# Antibody variants against a clostridial FeoA-like protein

The target was the ferrous iron transporter FeoA-like domain-containing protein from Clostridia: MKNHIIKEYKPTLLNDINSGEIVKVKEIMGGRNCRNKLMEIGILEGTPIRVLSNSGGPLIVMVGNSRFALGHGMAQKIAVV

The starting antibody Fv, numbered sequentially along each chain: VH: EVQLVESGGGLVQPGGSLRLSCAASGFTLRYYPIHWVRQAPGKGLEWVASIFAPLSETSYADSVKGRFTISADTSKNTAYLQMNSLRAEDTAVYYCAREAYDDGIIRLDEGAFDYWGQGTLVTVSS VL: DIQMTQSPSSLSASVGDRVTITCRASQSIGNDLAWYQQKPGKAPKLLIYSFNKLQSGVPSRFSGSRSGTDFTLTISSLQPEDFATYYCQQGRSGETGPTFGQGTKVEIK

Structure prediction before any mutation:
């Protein structure tokens, strides 16, 4: 029987990712409206996101070949790995 | 409430200079792409310039490149259009406009302008 | 540079009429098309973005559609407040920024 370590789940949020990093969406923690709006711009579980700027205003991200500015309230609902 | 108010228009001779202001209220101007769009009397709309301060990005229509400069002052929540070497064909009402915002999302590479000021008239005439 | 060609340049219509305005892009712009309404002496007002998405506060009688590079604004039952000039606009899909159609004036018959 292999031993395994159970770790507490503490999601990393897109809101906390530094400029220049690439992450992958793990989970969207908003309601149906939030999930639908994010899906319209191509953000769903497994989506790669590059953070272009996180400097105190909205997060500037690249999703595919498109750029978006995401408000704090939206970015806090996106867990990433 | 979101508002944009243009000012600084007036009568100027060809070759002259003028600086337009776009004062914003109800939102933080530097977090949105801001545009200048002009409309010559009795004519359609022509995009002039854009600024997106978070990425230090500016762009200009070919008709104004090298003559006009767009900028923003975050301490005054205001964008500017510096117009140099003015020509008669620059005569227009100049609007400032904000990139559309959809509940926490701005689509930076697809543009629509959800709020416009009421415009300021620039007349370039001898 | 992406050119936007609107038709017709003007039309006359009565209250209650169905009105259709078309806009053709000179090349593919995907869904990046907006429609504006402008009344004399006023700034343009956004009606539709992303070709078929209604801006908040815009009546549901306005709708947008697309076939390839041809875009259509429809007013299903014209109201007195709808007499205005309408513009289409492609966003940032072109090399030189946003471009507008030349406008369509909707007048009372």
């Amino acid at each position: 029987m292999k031993n395994h370590i159970i770790k507490e789940y503490k999601p990393t949020l897109l809101n906390d990712i530094n400029s220049g990093e690439i992450v992958k969406v793990k989970e969207i923690m908003g309601g149906r409206n939030c999930r639908n709006k994010l899906m319209e711009i191509g953000i769903l579980e497994g989506t790669p996101i590059r953070v272009l700027s996180n400097s105190g205003g909205p997060l500037i991200v690249m999703v595919g070949n498109s750029r978006f500015a995401l408000g704090h309230g939206m970015a806090q609902k996106i867990a990433v790995v | 409430e979101v508002q944009l108010v243009e000012s600084g228009g007036g009568l100027v001779q060809p070759g002259g200079s003028l600086r337009l202001s776009c004062a914003a209220s109800g939102f933080t101007l530097r977090y949105y792409p801001i545009h200048w769009v002009r409309q010559a009397p009795g004519k359609g709309l022509e995009w002039v310039a854009s600024i997106f301060a978070p990425l230090s990005e500016t762009s200009y229509a070919d008709s104004v490149k090298g003559r006009f400069t767009i900028s923003a002052d975050t301490s005054k929540n205001t964008a500017y259009l510096q117009m140099n070497s003015l020509r008669a064909e620059d005569t227009a009402v100049y609007y400032c406009a904000r990139e559309a915002y959809d509940d926490g999302i701005i689509r930076l590479d697809e543009g629509a302008f959800d709020y416009w000021g009421q415009g300021t008239l620039v007349t370039v005439s001898s | 540079d992406i050119q936007m060609t609107q038709s017709p340049s003007s039309l006359s219509a009565s209250v209650g009429d169905r009105v259709t305005i078309t806009c053709r892009a000179s090349q593919s712009i995907g869904n990046d098309l907006a429609w504006y309404q402008q009344k004399p002496g006023k700034a343009p007002k956004l009606l539709i973005y992303s070709f078929n998405k209604l801006q908040s506060g815009v009546p549901s009688r306005f709708s947008g559609s697309r076939s390839g590079t041809d875009f259509t604004l429809t007013i299903s039952s014209l109201q007195p407040e709808d007499f205005a000039t309408y513009y289409c606009q492609q966003g940032r899909s072109g090399e030189t920024g946003p471009t507008f159609g030349q406008g369509t004036k909707v007048e009372i018959k």

All structures and binding effects here were computed rather than measured.

## Heavy Asp103 to Tyr and Gly104 to Thr

In CDR-H3, heavy Asp103 grazed target Lys37 and Met74, while Gly104 made a backbone hydrogen bond to target Gly71. With Tyr and Thr there, predicted binding fell sharply. No reliable pose emerged, so crowding by either larger side chain was only a guess.

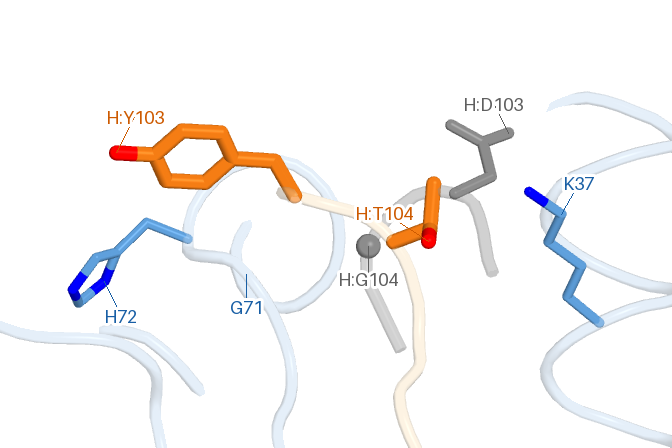
Heavy Gly104 to Thr and Asp103 to Tyr near target Lys37, Gly71 and His72, with old side chains gray, new ones orange and target residues blue. These views use one predicted model apiece and draw its polar contacts as dashes; the text follows the consensus of the predictions, so the two can differ.

## Heavy Leu108 to Gly and Asp109 to Thr

Heavy Leu108 lay against target Arg67, Phe68 and Ala69, and Asp109 formed a salt bridge with Arg67. Both also hydrogen-bonded to the Arg67 backbone. These swaps greatly weakened predicted affinity. The variant could not be placed confidently, perhaps because Gly removed hydrophobic contact and loosened the loop.

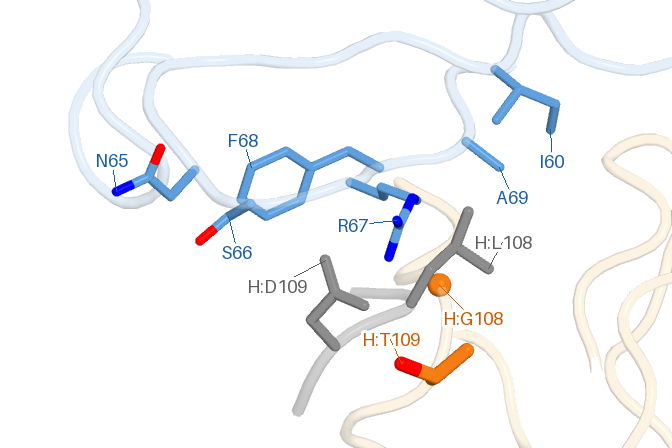
Heavy Leu108 to Gly and Asp109 to Thr beside target Ile60 and Asn65 through Ala69.

## Heavy Ile106 to Thr, light Phe51 to Ala and Ser93 to Gly

Heavy Ile106 met target Ala69 through its side chain and a backbone hydrogen bond; neither light residue touched the target consistently. Modelled binding improved, and this variant became the running best.

Thr106 kept only the hydrogen bond. Heavy Tyr31, Leu55 and Tyr101 gained contacts with target Gly56, Leu52 and Pro58, respectively, while heavy Asp102 and Arg107 lost salt bridges to target Lys37 and Glu40. Asp102 also escaped the like charge of Glu40. The antibody seemed to have settled differently, though no single swap could be credited.

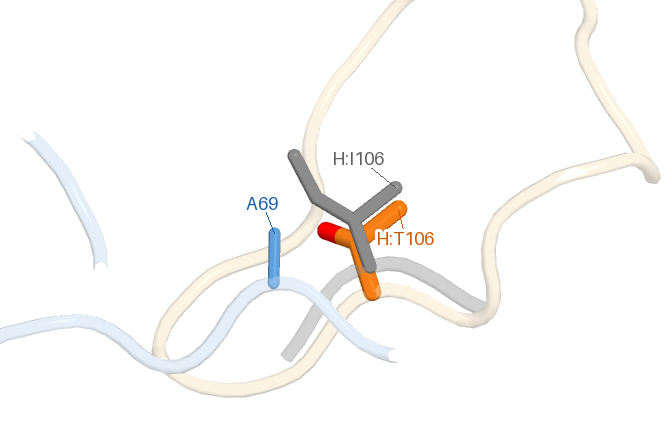
Heavy Ile106 to Thr beside target Ala69.

## Heavy Arg30 to Ser and Thr106 to Met

Heavy Arg30, in CDR-H1, brushed target Ser55, and Thr106 held the backbone bond to target Ala69. The pair weakened computed binding considerably. Ser30 made no lasting contact. Met106 kept the bond and added packing against Ala69, but heavy Tyr101, Ile105 and Arg107 lost contacts with target Ala69, Leu38 and Ser66, respectively. The longer side chain may have displaced its neighbours.

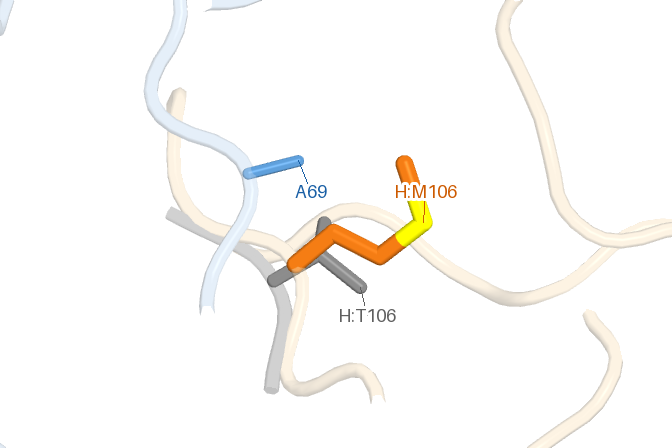
Heavy Thr106 to Met beside target Ala69.

## Heavy Tyr101 to Ile and Gly104 to Glu

Heavy Tyr101 rested on target Pro58 and Ala69, and Gly104 offered only its backbone bond to target Gly71. With Ile and Glu in place, predicted binding rose, and both were carried forward. Ile101 retained only Ala69. Glu104 kept the bond, paired with target Lys37 and lay against Met74. Reaching those helical residues may have helped, but so might the smaller side chain at 101.

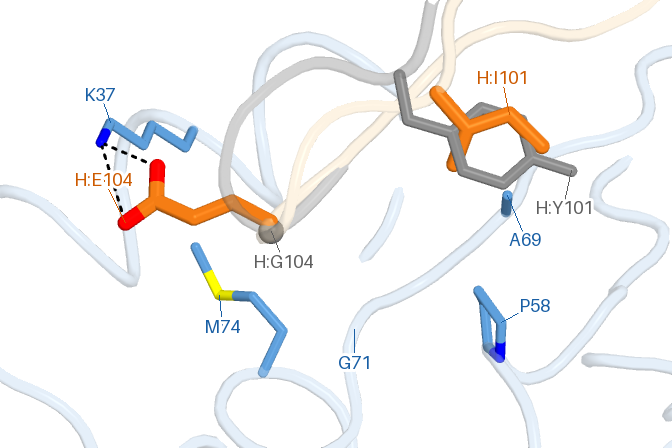
Heavy Gly104 to Glu and Tyr101 to Ile among target Lys37, Pro58, Ala69, Gly71 and Met74.

## Heavy Ala100 to Arg and Asp109 to Ser

Heavy Ala100 had no regular target partner, while Asp109 still paired with target Arg67. These swaps improved predicted affinity and joined the running best. Neither new residue engaged the target steadily, and heavy Leu108 lost touch with target Ala69, so the contacts did not explain the gain. The Asp109 salt bridge was evidently dispensable here.

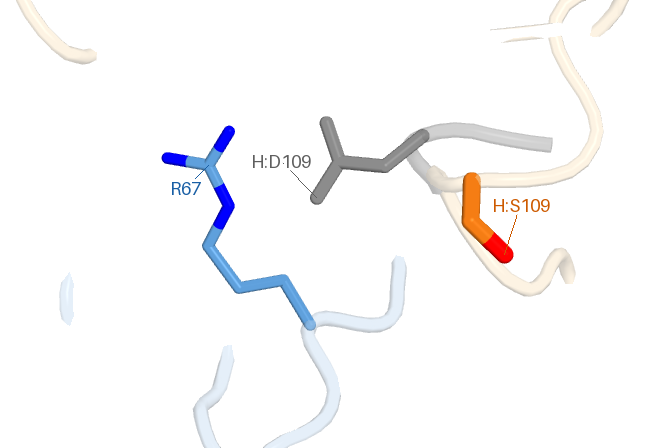
Heavy Asp109 to Ser near target Arg67.

## Heavy Arg30 to His, Arg107 to Ala and Leu108 to Asn

Heavy Arg30 skimmed target Ser55, and Arg107 hydrogen-bonded to target Ser66 and leaned on Phe68. Leu108 covered target Ile60, Arg67 and Phe68, with a backbone bond to Arg67. Against the running best, modelled binding deteriorated badly. No dependable pose remained; stripping two adjacent side chains from the target's strands was a plausible cause.

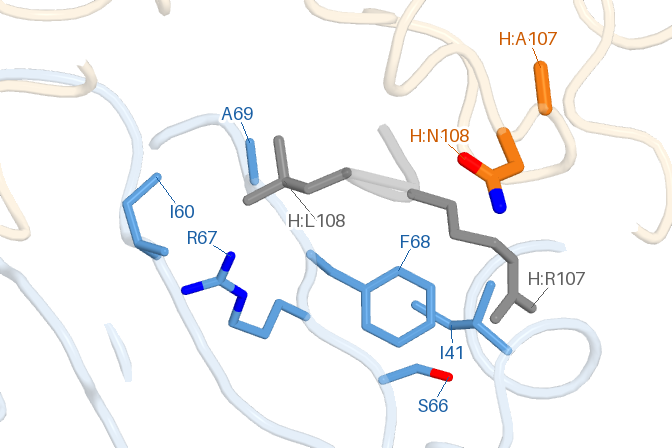
Heavy Leu108 to Asn and Arg107 to Ala, laid onto the earlier design's pose, near target Ile41, Ile60 and Ser66 through Ala69.

## Heavy Glu57 to Asp and Leu108 to Gln

Heavy Glu57, in CDR-H2, formed a salt bridge with target Arg67, and Leu108 sat on target Ile60, Arg67 and Phe68. The swaps left computed binding far weaker and the pose uncertain. Asp has less reach than Glu, and polar Gln probably suited that greasy patch poorly.

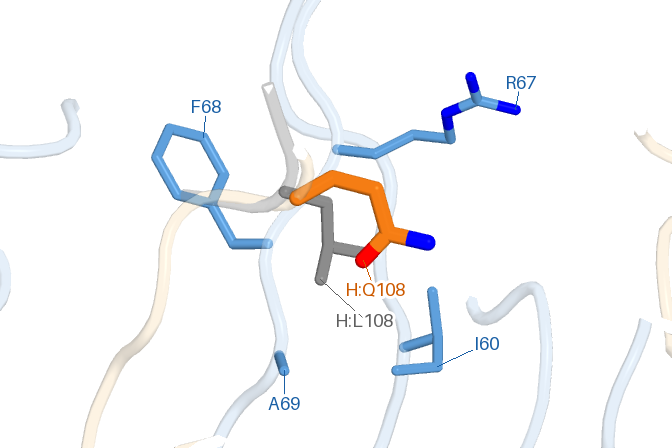
Heavy Leu108 to Gln beside target Ile60, Arg67, Phe68 and Ala69.

## Heavy Ile101 to Ala and Ile105 to Val

Heavy Ile101 touched target Ala69, while Ile105 nestled among target Lys37, Leu38, Ile41, Leu70 and Met74. When both were shortened, predicted binding dropped steeply. There was no trustworthy pose to inspect, but the smaller residues may have left hydrophobic space unfilled.

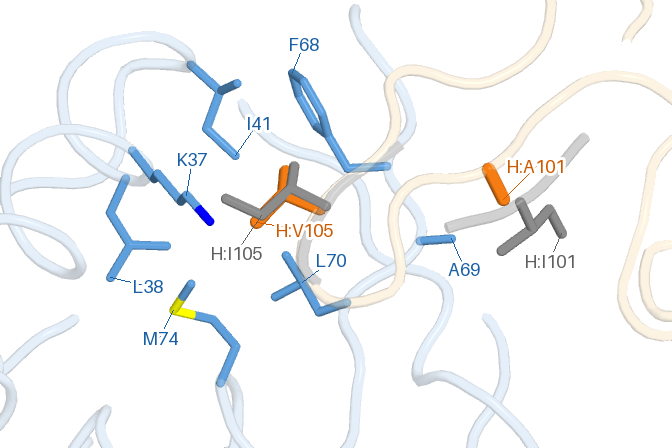
Heavy Ile105 to Val and Ile101 to Ala among target Lys37, Leu38, Ile41, Phe68, Ala69, Leu70 and Met74.

## Heavy Pro54 to Ala and Glu104 to Ser

Heavy Pro54 made a backbone hydrogen bond to target Ser53, and Glu104 engaged target Lys37, Gly71 and Met74. These swaps left predicted affinity about the same and were not kept. Ala54 merely grazed Ser53, and Ser104 retained only the Gly71 backbone bond, suggesting that the Lys37 salt bridge contributed little.

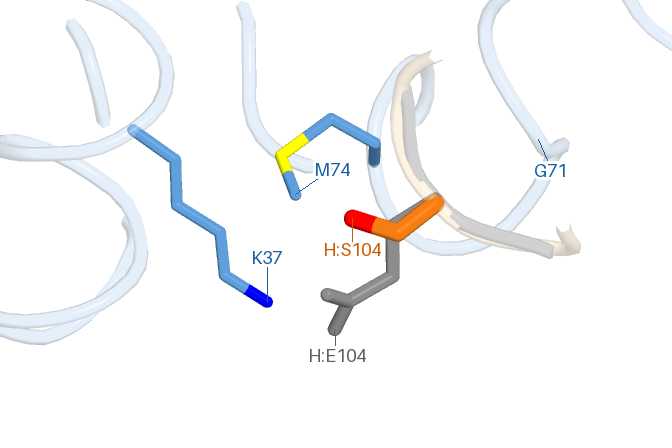
Heavy Glu104 to Ser near target Lys37, Gly71 and Met74.

## Heavy Glu57 to Val and Arg107 to Lys

Heavy Glu57 paired with target Arg67, and Arg107 contacted target Ser66 and Phe68. Modelled binding fell far below the running best. Val57 lost the salt bridge, while Lys107 stayed on Phe68 but missed the Ser66 hydrogen bond. Either loss could have mattered, and preserving the charge at 107 did not preserve that bond.

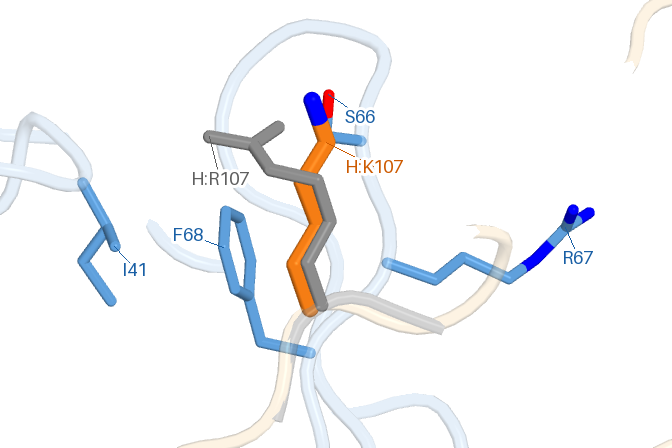
Heavy Arg107 to Lys near target Ile41, Ser66, Arg67 and Phe68.

## Heavy Asp103 to Ile, Ile105 to Leu and Arg107 to Lys

Heavy Asp103 lightly touched target Gly71, Ile105 filled its hydrophobic pocket, and Arg107 bonded to target Ser66. Together the swaps weakened computed binding. Ile103 remained peripheral, and Lys107 again lacked the bond. Leu105 gained target Phe68 but lost Leu38 and Met74, suggesting that branching mattered as well as size.

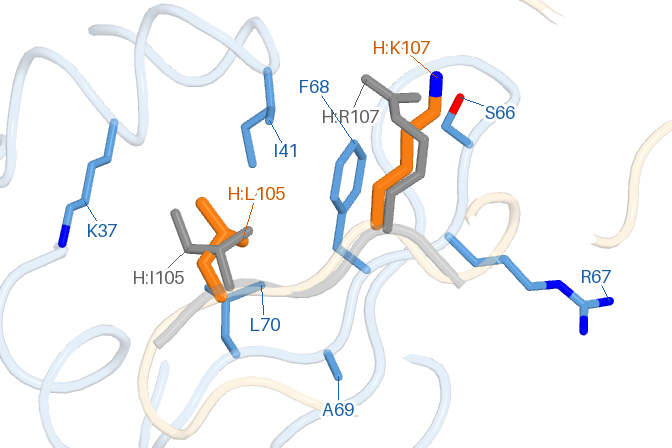
Heavy Ile105 to Leu and Arg107 to Lys among target Lys37, Ile41 and Ser66 through Leu70.

## Heavy Tyr31 to Arg, Leu55 to Ala and Asp103 to Asn

Heavy Tyr31 lay along the target's Gly56 to Pro58 loop, hydrogen-bonding to the Gly56 backbone. Leu55 covered target Leu52, Ile60 and Arg67, and Asp103 brushed target Gly71. With these swaps, predicted binding plunged. No convincing pose was found, probably reflecting the lost ring and leucine more than the conservative change at 103.

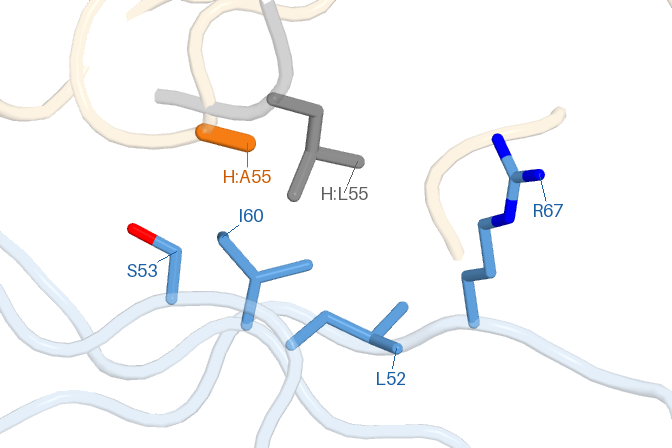
Heavy Leu55 to Ala near target Leu52, Ser53, Ile60 and Arg67.

## Heavy Ile101 to Trp and Ile105 to Phe, light Arg92 to Tyr

Heavy Ile101 met target Ala69, Ile105 occupied its pocket, and light Arg92 sat near the like-charged target Arg67. The aromatic swaps greatly reduced predicted affinity. Trp101 reached target Pro58 and Tyr92 removed the charge clash, but Phe105 lost target Leu38 and heavy Arg107 lost its bond to target Ser66. The rings may have been too bulky for the loop to seat properly.

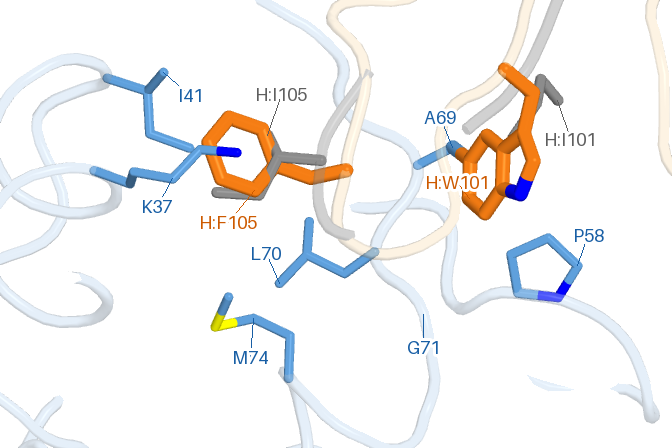
Heavy Ile105 to Phe and Ile101 to Trp among target Lys37, Ile41, Pro58, Ala69, Leu70, Gly71 and Met74.

## Heavy Phe52 to Gln, Leu55 to Gln and Ile101 to Leu

Heavy Phe52 and Leu55 both rested on target Ile60, with Leu55 also reaching Leu52 and Arg67; Ile101 touched target Ala69. Modelled binding was much poorer than for the running best. Leu101 kept Ala69, but both glutamines only grazed Arg67. Small contact gains elsewhere apparently could not replace the hydrophobic cover on Ile60.

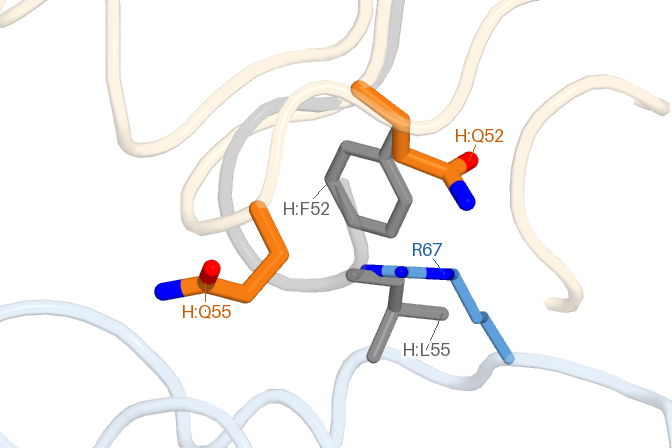
Heavy Leu55 to Gln and Phe52 to Gln near target Arg67, with the old binder laid onto the new pose.

## The best design and what the target favored

The best design carried heavy Arg100, Ile101, Glu104, Thr106 and Ser109, with light Ala51 and Gly93. It had a confidently modelled interface and far better predicted binding than the start.

Its sequence: VH: EVQLVESGGGLVQPGGSLRLSCAASGFTLRYYPIHWVRQAPGKGLEWVASIFAPLSETSYADSVKGRFTISADTSKNTAYLQMNSLRAEDTAVYYCARERIDDEITRLSEGAFDYWGQGTLVTVSS VL: DIQMTQSPSSLSASVGDRVTITCRASQSIGNDLAWYQQKPGKAPKLLIYSANKLQSGVPSRFSGSRSGTDFTLTISSLQPEDFATYYCQQGRGGETGPTFGQGTKVEIK

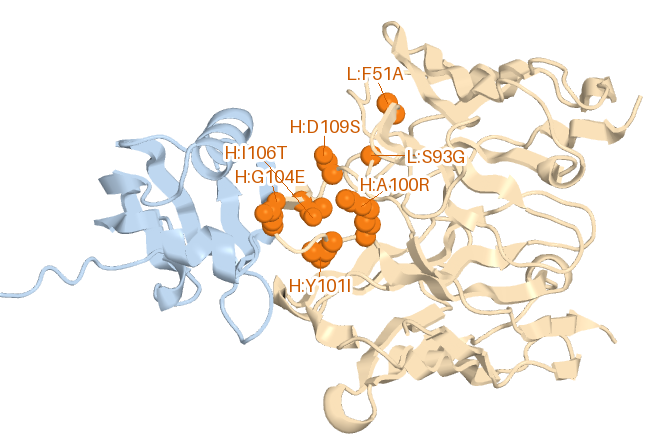
The final complex, target pale blue and binder pale orange, with side chains that differ from the start as orange spheres.

Every variant combined swaps, so preferences at single positions remained inferences. The predictions favored a CDR-H3 whose heavy residues 104, 106 and 108 made backbone bonds to target Gly71, Ala69 and Arg67. Its side-chain anchors were Ile105, in the pocket around target Leu38, Ile41, Leu70 and Met74, and Leu108, over target Ile60 and Phe68. Heavy Arg107 supplied a hydrogen bond to target Ser66 that Lys did not.

Outside that loop, they favored aromatic heavy Tyr31 against target Gly56 to Pro58, hydrophobic Phe52 and Leu55 over target Ile60, and acidic Glu57 facing target Arg67. Salt bridges from heavy 104 and 109 appeared optional. The changes to avoid were polar or tiny residues at the hydrophobic anchors, a different size or shape at heavy 105, and probably extra bulk at heavy 101 and 106.